Researcher: The target is the HicB-like antitoxin of toxin-antitoxin system domain-containing protein, from Pseudomonadota.

Target sequence: MKFDPEAYTITIRKEEIDDEILYVGRVAEFPNISVFEEDFETARNLVIDAIKTLKNIADETHSEFPHPYLATSNEFRERASSFS

Starting minibinder: PSAKERRAARFNRQVVEAADELLRQDLPPAQREAHRRIRRAAARGDADRVIELFAESPFARVFRLRLPYGSELVPVTLLGPGLVPLFYIPLRQ

Backbone model:
Amino acid sequence: MKFDPEAYTITIRKEEIDDEILYVGRVAEFPNISVFEEDFETARNLVIDAIKTLKNIADETHSEFPHPYLATSNEFRERASSFS
Amino acid sequence: PSAKERRAARFNRQVVEAADELLRQDLPPAQREAHRRIRRAAARGDADRVIELFAESPFARVFRLRLPYGSELVPVTLLGPGLVPLFYIPLRQ
């Protein structure tokens, strides 16, 4: 399957941390990524760069890399269709 | 504290937490010792030494990314069992 860093579940949240307002970027599939930036777009771009960086390292070390969680399962899609 | 000092403190705390998570696992002795050295430097608040140790360790990685307007980001990661990259901890300099 082709690697797509934008397929991961990325969250950017504005938070108050130590009396600062920061945008916190996280990835559900990779809970050990956290970025803290002063604006939304920088946080977003750094999360994407983080995913790419870890993929490159995983390729270098020949280790497995987490796949994106699917937004829907076949069961969910089938149930949604039956509600028509 | 200055913004730079706050960023360094956050970085060091994240490194300690990441190292502690890995040190609770069954690691080869050389990998365990390498992570322990990094943890000790971060616990002392010595971010420059932490980055040096990341660069020297075969069980870690460090990169330098140039950001817009001249700032630089130094992401570091520790490798877990099987050399899986598990953490991304950036320090803006």
């Amino acid at each position: 399957m082709k690697f797509d860093p934008e397929a991961y579940t990325i969250t950017i949240r504005k938070e108050e941390i130590d009396d600062e307002i920061l945008y916190v970027g996280r990835v559900a599939e990779f809970p050990n990524i956290s970025v803290f930036e002063e604006d939304f777009e920088t946080a977003r771009n750094l999360v994407i760069d983080a995913i790419k960086t870890l993929k490159n390292i995983a390729d270098e070390t020949h280790s497995e890399f987490p796949h994106p969680y699917l937004a829907t399962s076949n069961e969910f899609r089938e149930r949604a269709s039956s509600f028509s | 504290p200055s913004a730079k000092e706050r960023r360094a403190a956050r970085f060091n705390r994240q490194v300690v937490e990441a190292a502690d998570e890995l040190l609770r696992q069954d690691l080869p002795p050389a990998q365990r010792e390498a992570h322990r050295r990094i943890r000790r430097a971060a616990a002392r608040g010595d971010a420059d030494r932490v980055i040096e140790l990341f660069a020297e360790s075969p069980f870690a990685r460090v990169f330098r990314l140039r950001l817009p307007y001249g700032s630089e980001l130094v992401p570091v990661t520790l490798l877990g069992p099987g050399l899986v990259p598990l953490f991304y901890i950036p320090l803006r300099q």

Modeller: All structures and binding effects here are model predictions, so experiments might show something different.

Researcher: True or false: relative to the start, the binder replacements F63R, L73Y and V84P are predicted to favor binding.

Modeller: True, and this variant becomes the reference. Binder F63 lies against target T53 and I57, whereas R63 forms a salt bridge with D49 and a hydrogen bond to T53. Binder Y73 keeps the leucine's contact with target L46, reaches T42 and hydrogen-bonds to E37. The pose shifts: position 84 moves from target S63 to L54 and I57, and binder L83 loses its backbone hydrogen bond to target T61. The new polar pairings may explain the gain, but their effects are not separated.

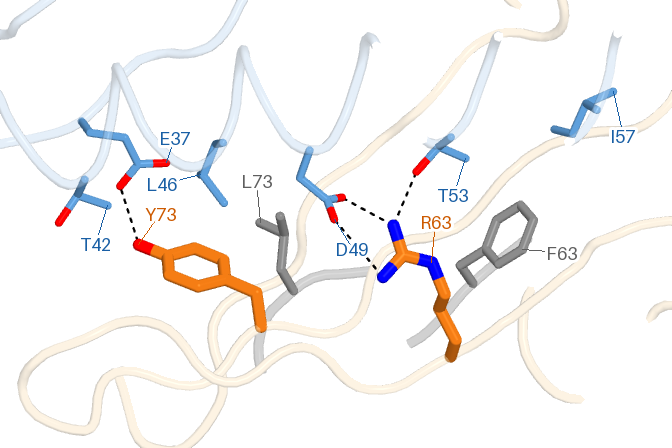
L73Y and F63R near target E37, L46, D49 and T53, with old side chains gray, new ones orange and target residues blue. Only one of the repeated predictions is pictured each time, with dashes for its possible hydrogen bonds; some don't hold up in repeat predictions, and the text doesn't count them.

Researcher: Is the R6Q variant expected to be a stronger binder?

Modeller: No, a far weaker one. Binder R6 pairs with target E20 and hydrogen-bonds to the backbone of D18. With glutamine, no reliable binding arrangement emerges, which suggests that this acidic patch favors a positive charge.

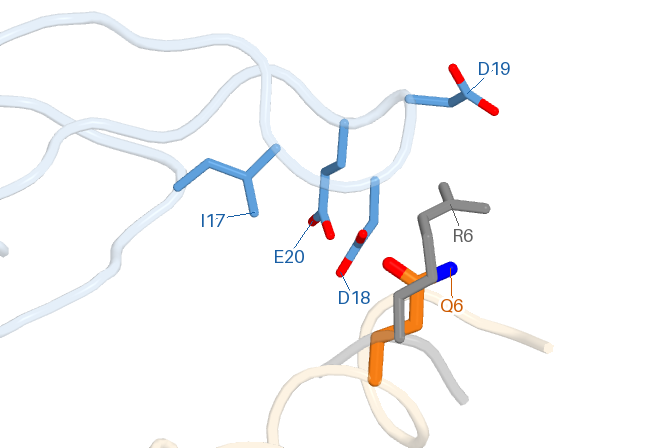
R6Q beside target D18, D19 and E20.

Researcher: Are P68T and L86I together predicted to strengthen or weaken binding?

Modeller: To weaken it greatly. Binder position 68 loses a faint contact with target N45, and I86 keeps target A50 and T53 but loses L54. Poorer packing or a looser loop without proline could be responsible.

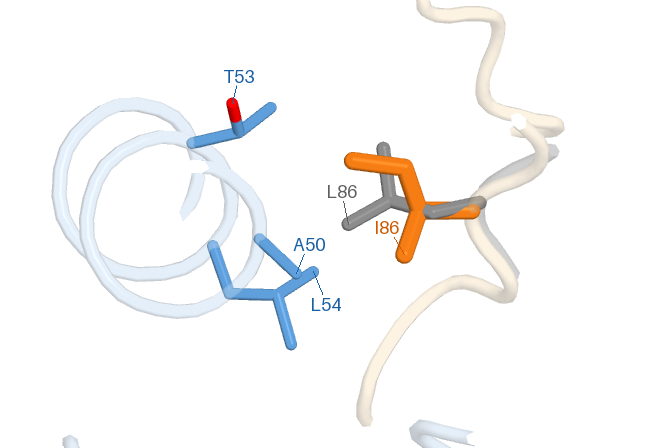
L86I beside target A50, T53 and L54.

Researcher: True or false: A3V, L86S and Y88F would improve predicted binding over the reference.

Modeller: False; they would strongly disfavor it. Binder position 3 stays peripheral. Serine gives up most of the leucine's packing against target A50, T53 and L54, while phenylalanine lacks the hydroxyl that bonds to target D49 and the A50 backbone. Either loss could matter.

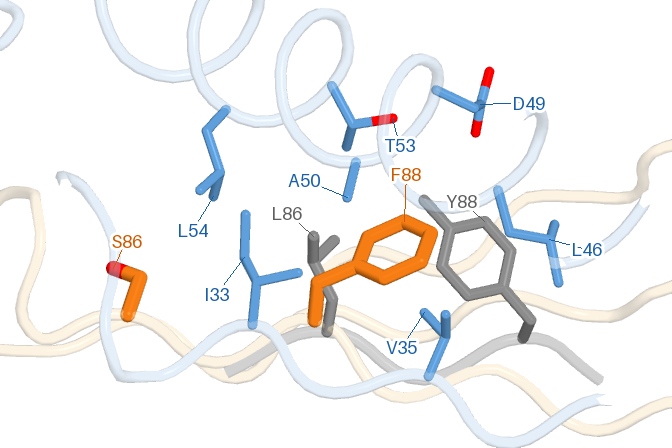
Y88F and L86S near target D49, A50, T53 and L54, with the old binder laid onto the new pose.

Researcher: Does R7L make a stronger binder in the predictions?

Modeller: No, a much weaker one, which cannot be placed on the target with confidence. Binder R7 has no consistent target partner in the reference, so its contacts do not explain this.

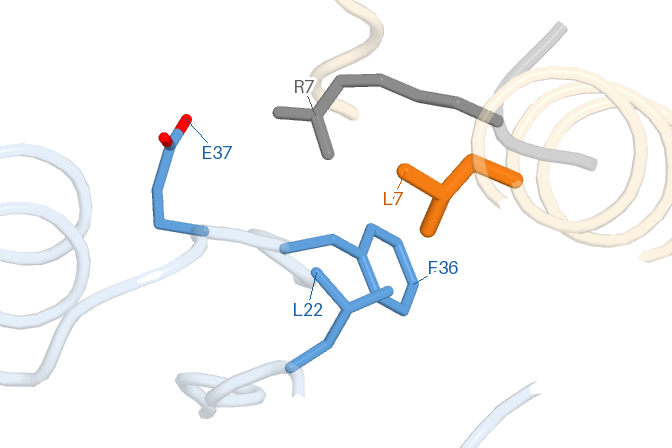
R7L near target L22, F36 and E37.

Researcher: Is the variant with F54A and Y69N predicted to strengthen or weaken binding?

Modeller: To strengthen it, so both replacements enter the reference. Binder position 54 makes no lasting target contact either way. In a binder loop, N69 hydrogen-bonds to target T42, where tyrosine has no regular partner. Elsewhere, binder L79, L83 and F87 gain contacts with target I57, A58 and N32, while binder R6 lets go of target D18. The short amide may suit the threonine, though F54A could also contribute.

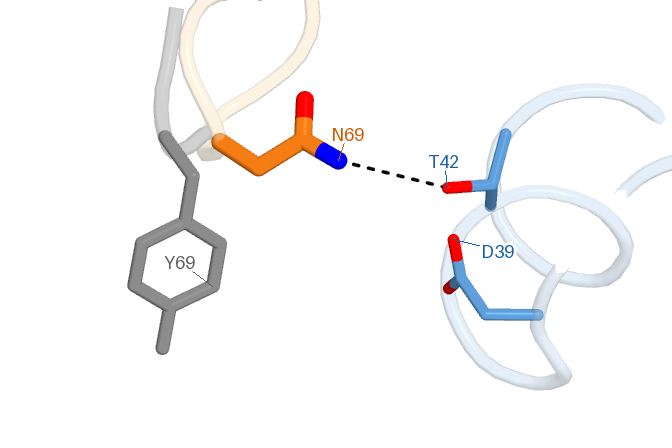
Y69N beside target D39 and T42.

Researcher: True or false: R6D is expected to favor binding relative to this reference.

Modeller: False; it is expected to disfavor it. Binder R6 now only grazes target E20, and aspartate loses even that. The salt bridge from binder R10 to E20 also disappears. Repulsion from the acidic patch is a plausible cause.

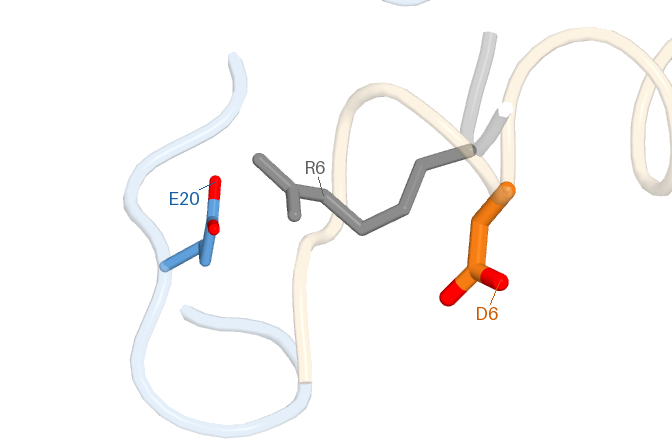
R6D near target E20.

Researcher: Is the T77V variant modelled as a stronger binder?

Modeller: No, it binds about as well in the model, and the reference keeps T77. Both side chains rest against target I57. They have similar branched shapes, so the hydroxyl appears dispensable.

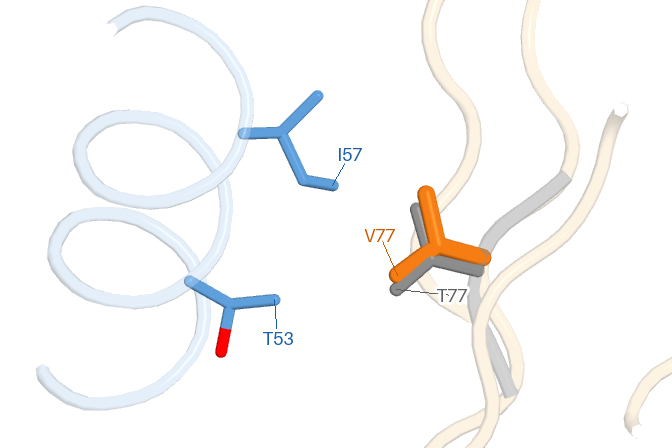
T77V beside target T53 and I57.

Researcher: Does R7E strengthen or weaken predicted binding?

Modeller: It weakens it. Binder R7 sits at the edge of contact with target E38, and glutamate puts a like charge there, probably causing repulsion. Binder R92 also loses its salt bridge to E38. That cannot explain the leucine result, so arginine may have a further role.

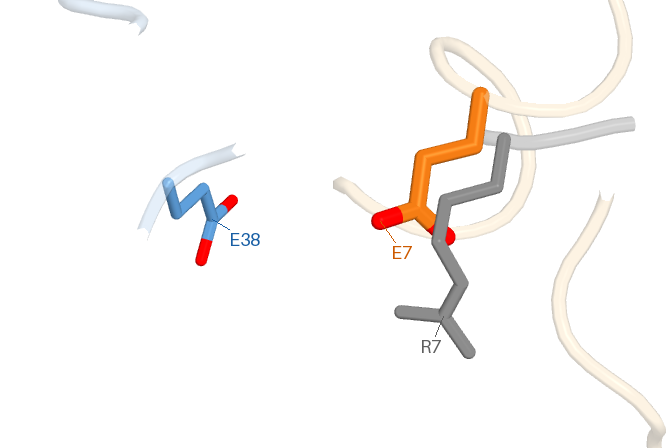
R7E beside target E38.

Researcher: True or false: R10E, L79F and L83F together would favor binding in the model.

Modeller: False; predicted binding falls sharply. Binder R10 pairs with target E20 and lies against F36, whereas glutamate only brushes F36. Binder position 79 stays on target I57, and F83 trades target A58 for F30, L54 and P66 while keeping F65. The charge reversal may outweigh that aromatic packing, but it is not isolated here.

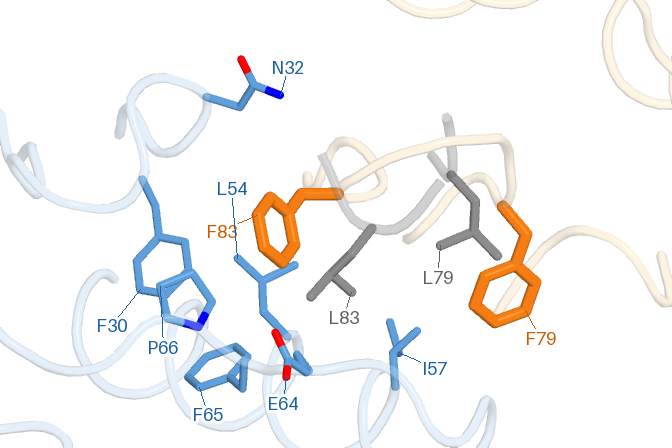
L83F and L79F among target F30, L54, I57, F65 and P66.

Researcher: Is the variant with P75H, F87L and Y88Q predicted to bind more strongly?

Modeller: No, far more weakly. Binder H75 gains a hydrogen bond to target D49, which proline scarcely reaches. However, binder position 87 loses target N32, and glutamine at 88 gives up the tyrosine's bond to target D49 and its packing along that helix. The new bond seems insufficient to replace two aromatic rings.

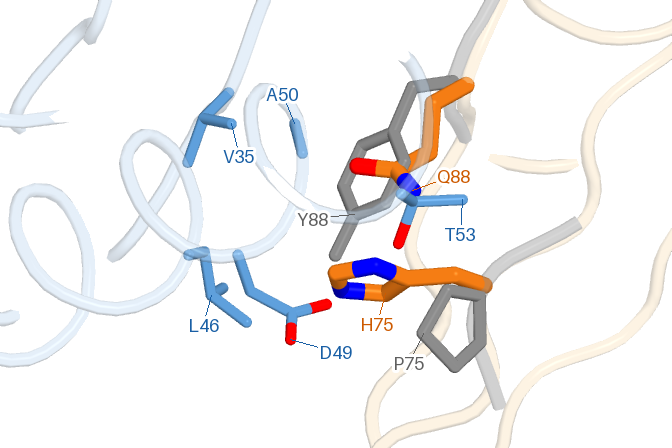
Y88Q and P75H near target L46, D49, A50 and T53.

Researcher: Should we expect R10L, L65G and F87R to strengthen or weaken binding?

Modeller: To weaken it greatly, by prediction. Binder L10 retains target F36 but cannot pair with E20. Glycine removes the side chain lying against target D49 and may loosen its own strand, while binder R87 still meets target N32. Hydrogen bonds to target T42 and E37 also vanish, so several causes are possible.

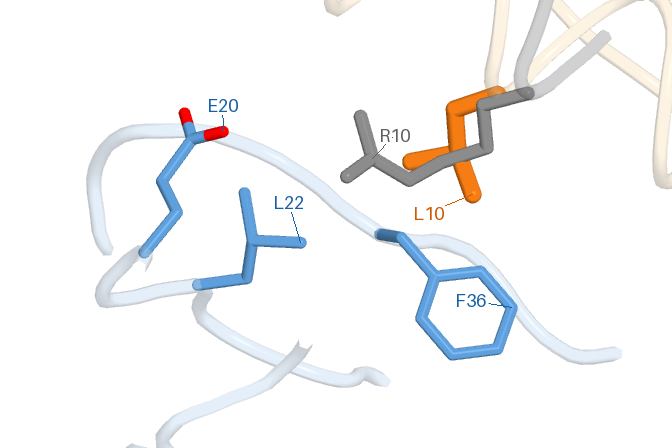
R10L beside target E20, L22 and F36.

Researcher: True or false: R10Y, R61K and Y88H are predicted to favor binding.

Modeller: False; they strongly disfavor it in the model. Binder Y10 contacts target I17, L22 and F36 and bonds to the I17 backbone, but forfeits the E20 salt bridge. Binder K61 preserves the pairing with target E60, and binder H88 keeps the bond to target D49 but loses T53. Added contacts apparently do not make up for the lost ones.

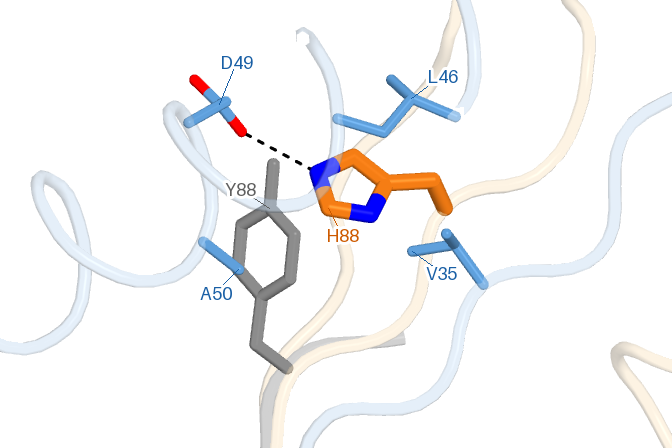
Y88H near target L46, D49 and A50, with the old binder laid onto the new pose.

Researcher: Is P84V, which restores the starting residue, expected to give a stronger binder?

Modeller: Yes, stronger, and it becomes the reference. Binder P84 has no stable target contact by this stage, whereas valine rests on target S63. Binder L83 regains its backbone hydrogen bond to target T61, and binder P85 meets target L54. Valine suits a strand better than proline and probably helps position its neighbors. This suggests the first variant improves despite V84P.

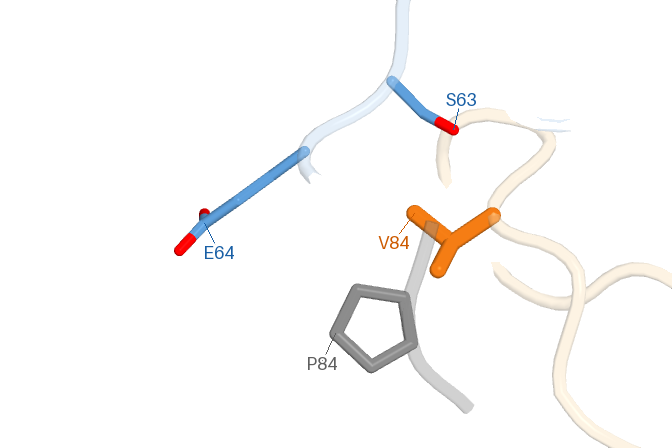
P84V near target S63 and E64, with the old binder laid onto the new pose.

Researcher: Are L65R, V84P and F87N predicted to strengthen or weaken binding?

Modeller: To weaken it by a wide margin. Binder R65 adds a salt bridge to target D49 and a hydrogen bond to T53, but binder R63 loses those same interactions, so the arginines appear to compete. Binder P84 and N87 keep only marginal contact with target S63 and N32, respectively.

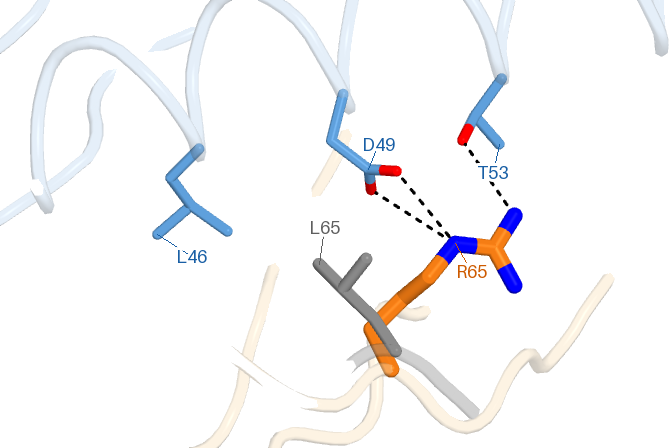
L65R beside target L46, D49 and T53.

Researcher: True or false: V84I with P85T would improve computed binding.

Modeller: False; it would be much worse. Binder P85 nestles against target L54, I57 and A58, whereas threonine only skims N32. Binder I84 leaves target S63 for L54 and I57, and the backbone bond to target T61 is lost. The strand seems to sit less well despite the isoleucine's packing.

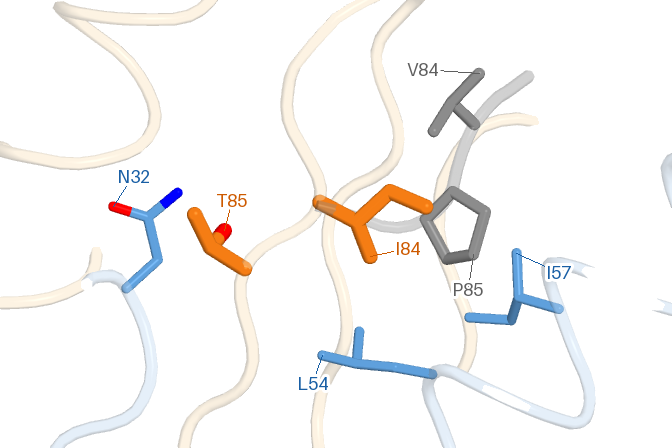
P85T and V84I near target N32, L54 and I57, with the old binder laid onto the new pose.

Researcher: Is the T77S variant predicted to be a stronger binder?

Modeller: No, a far weaker one. Serine hardly reaches target I57, the pose shifts, and binder L83 loses its bond to target T61. Since valine is tolerated here, the branched shape probably matters more than the hydroxyl.

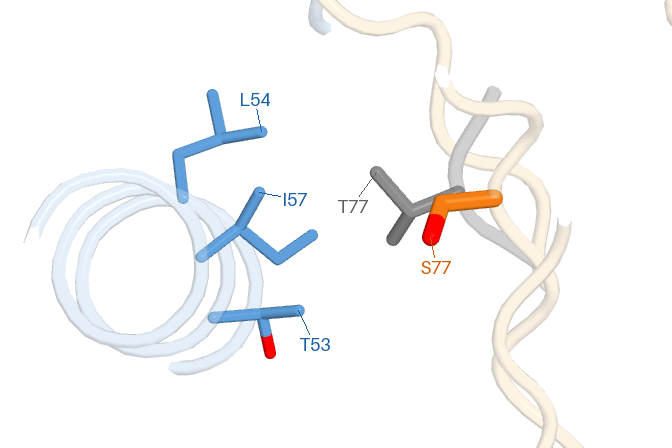
T77S beside target T53, L54 and I57.

Researcher: Which design ranks highest overall?

Modeller: The one carrying F54A, F63R, Y69N and L73Y, with the starting valine at 84. It is predicted to bind far better than the start, and its interface is modelled with confidence.

Final sequence: PSAKERRAARFNRQVVEAADELLRQDLPPAQREAHRRIRRAAARGDADRVIELAAESPFARVRRLRLPNGSEYVPVTLLGPGLVPLFYIPLRQ

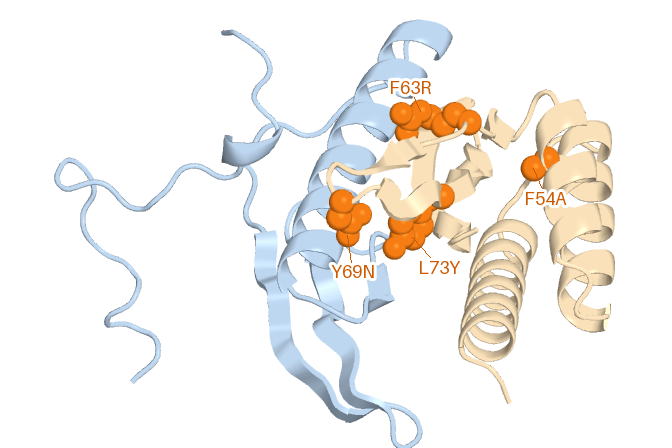
The final complex, with the target pale blue, the binder pale orange and side chains that differ from the start as orange spheres.

Researcher: What does this target want from a binder?

Modeller: The predictions favor positive side chains facing its acidic surface: binder R6 and R10 at target E20, R7 and R92 at target E38, R61 at target E60, and R63 at target D49. They also favor hydrogen-bonding groups, with binder N69 at target T42 and the tyrosines at binder 73 and 88 both bonding to and packing against target E37 and D49, respectively.

Around target L54, I57 and A58, they favor close nonpolar packing from binder P85 and a branched threonine or valine at 77. Valine at binder 84 appears to support the neighboring backbone bond to target T61. Binder L86 and F87 are worth keeping, although, as with P85 and Y88, the evidence comes only from combined replacements.

The predictions argue against neutralizing or reversing the binder's charges at 6, 7 and 10, shrinking 77 to serine, or placing proline at 84. More tentatively, they disfavor adding an arginine at 65 that competes with R63 for the same target partners.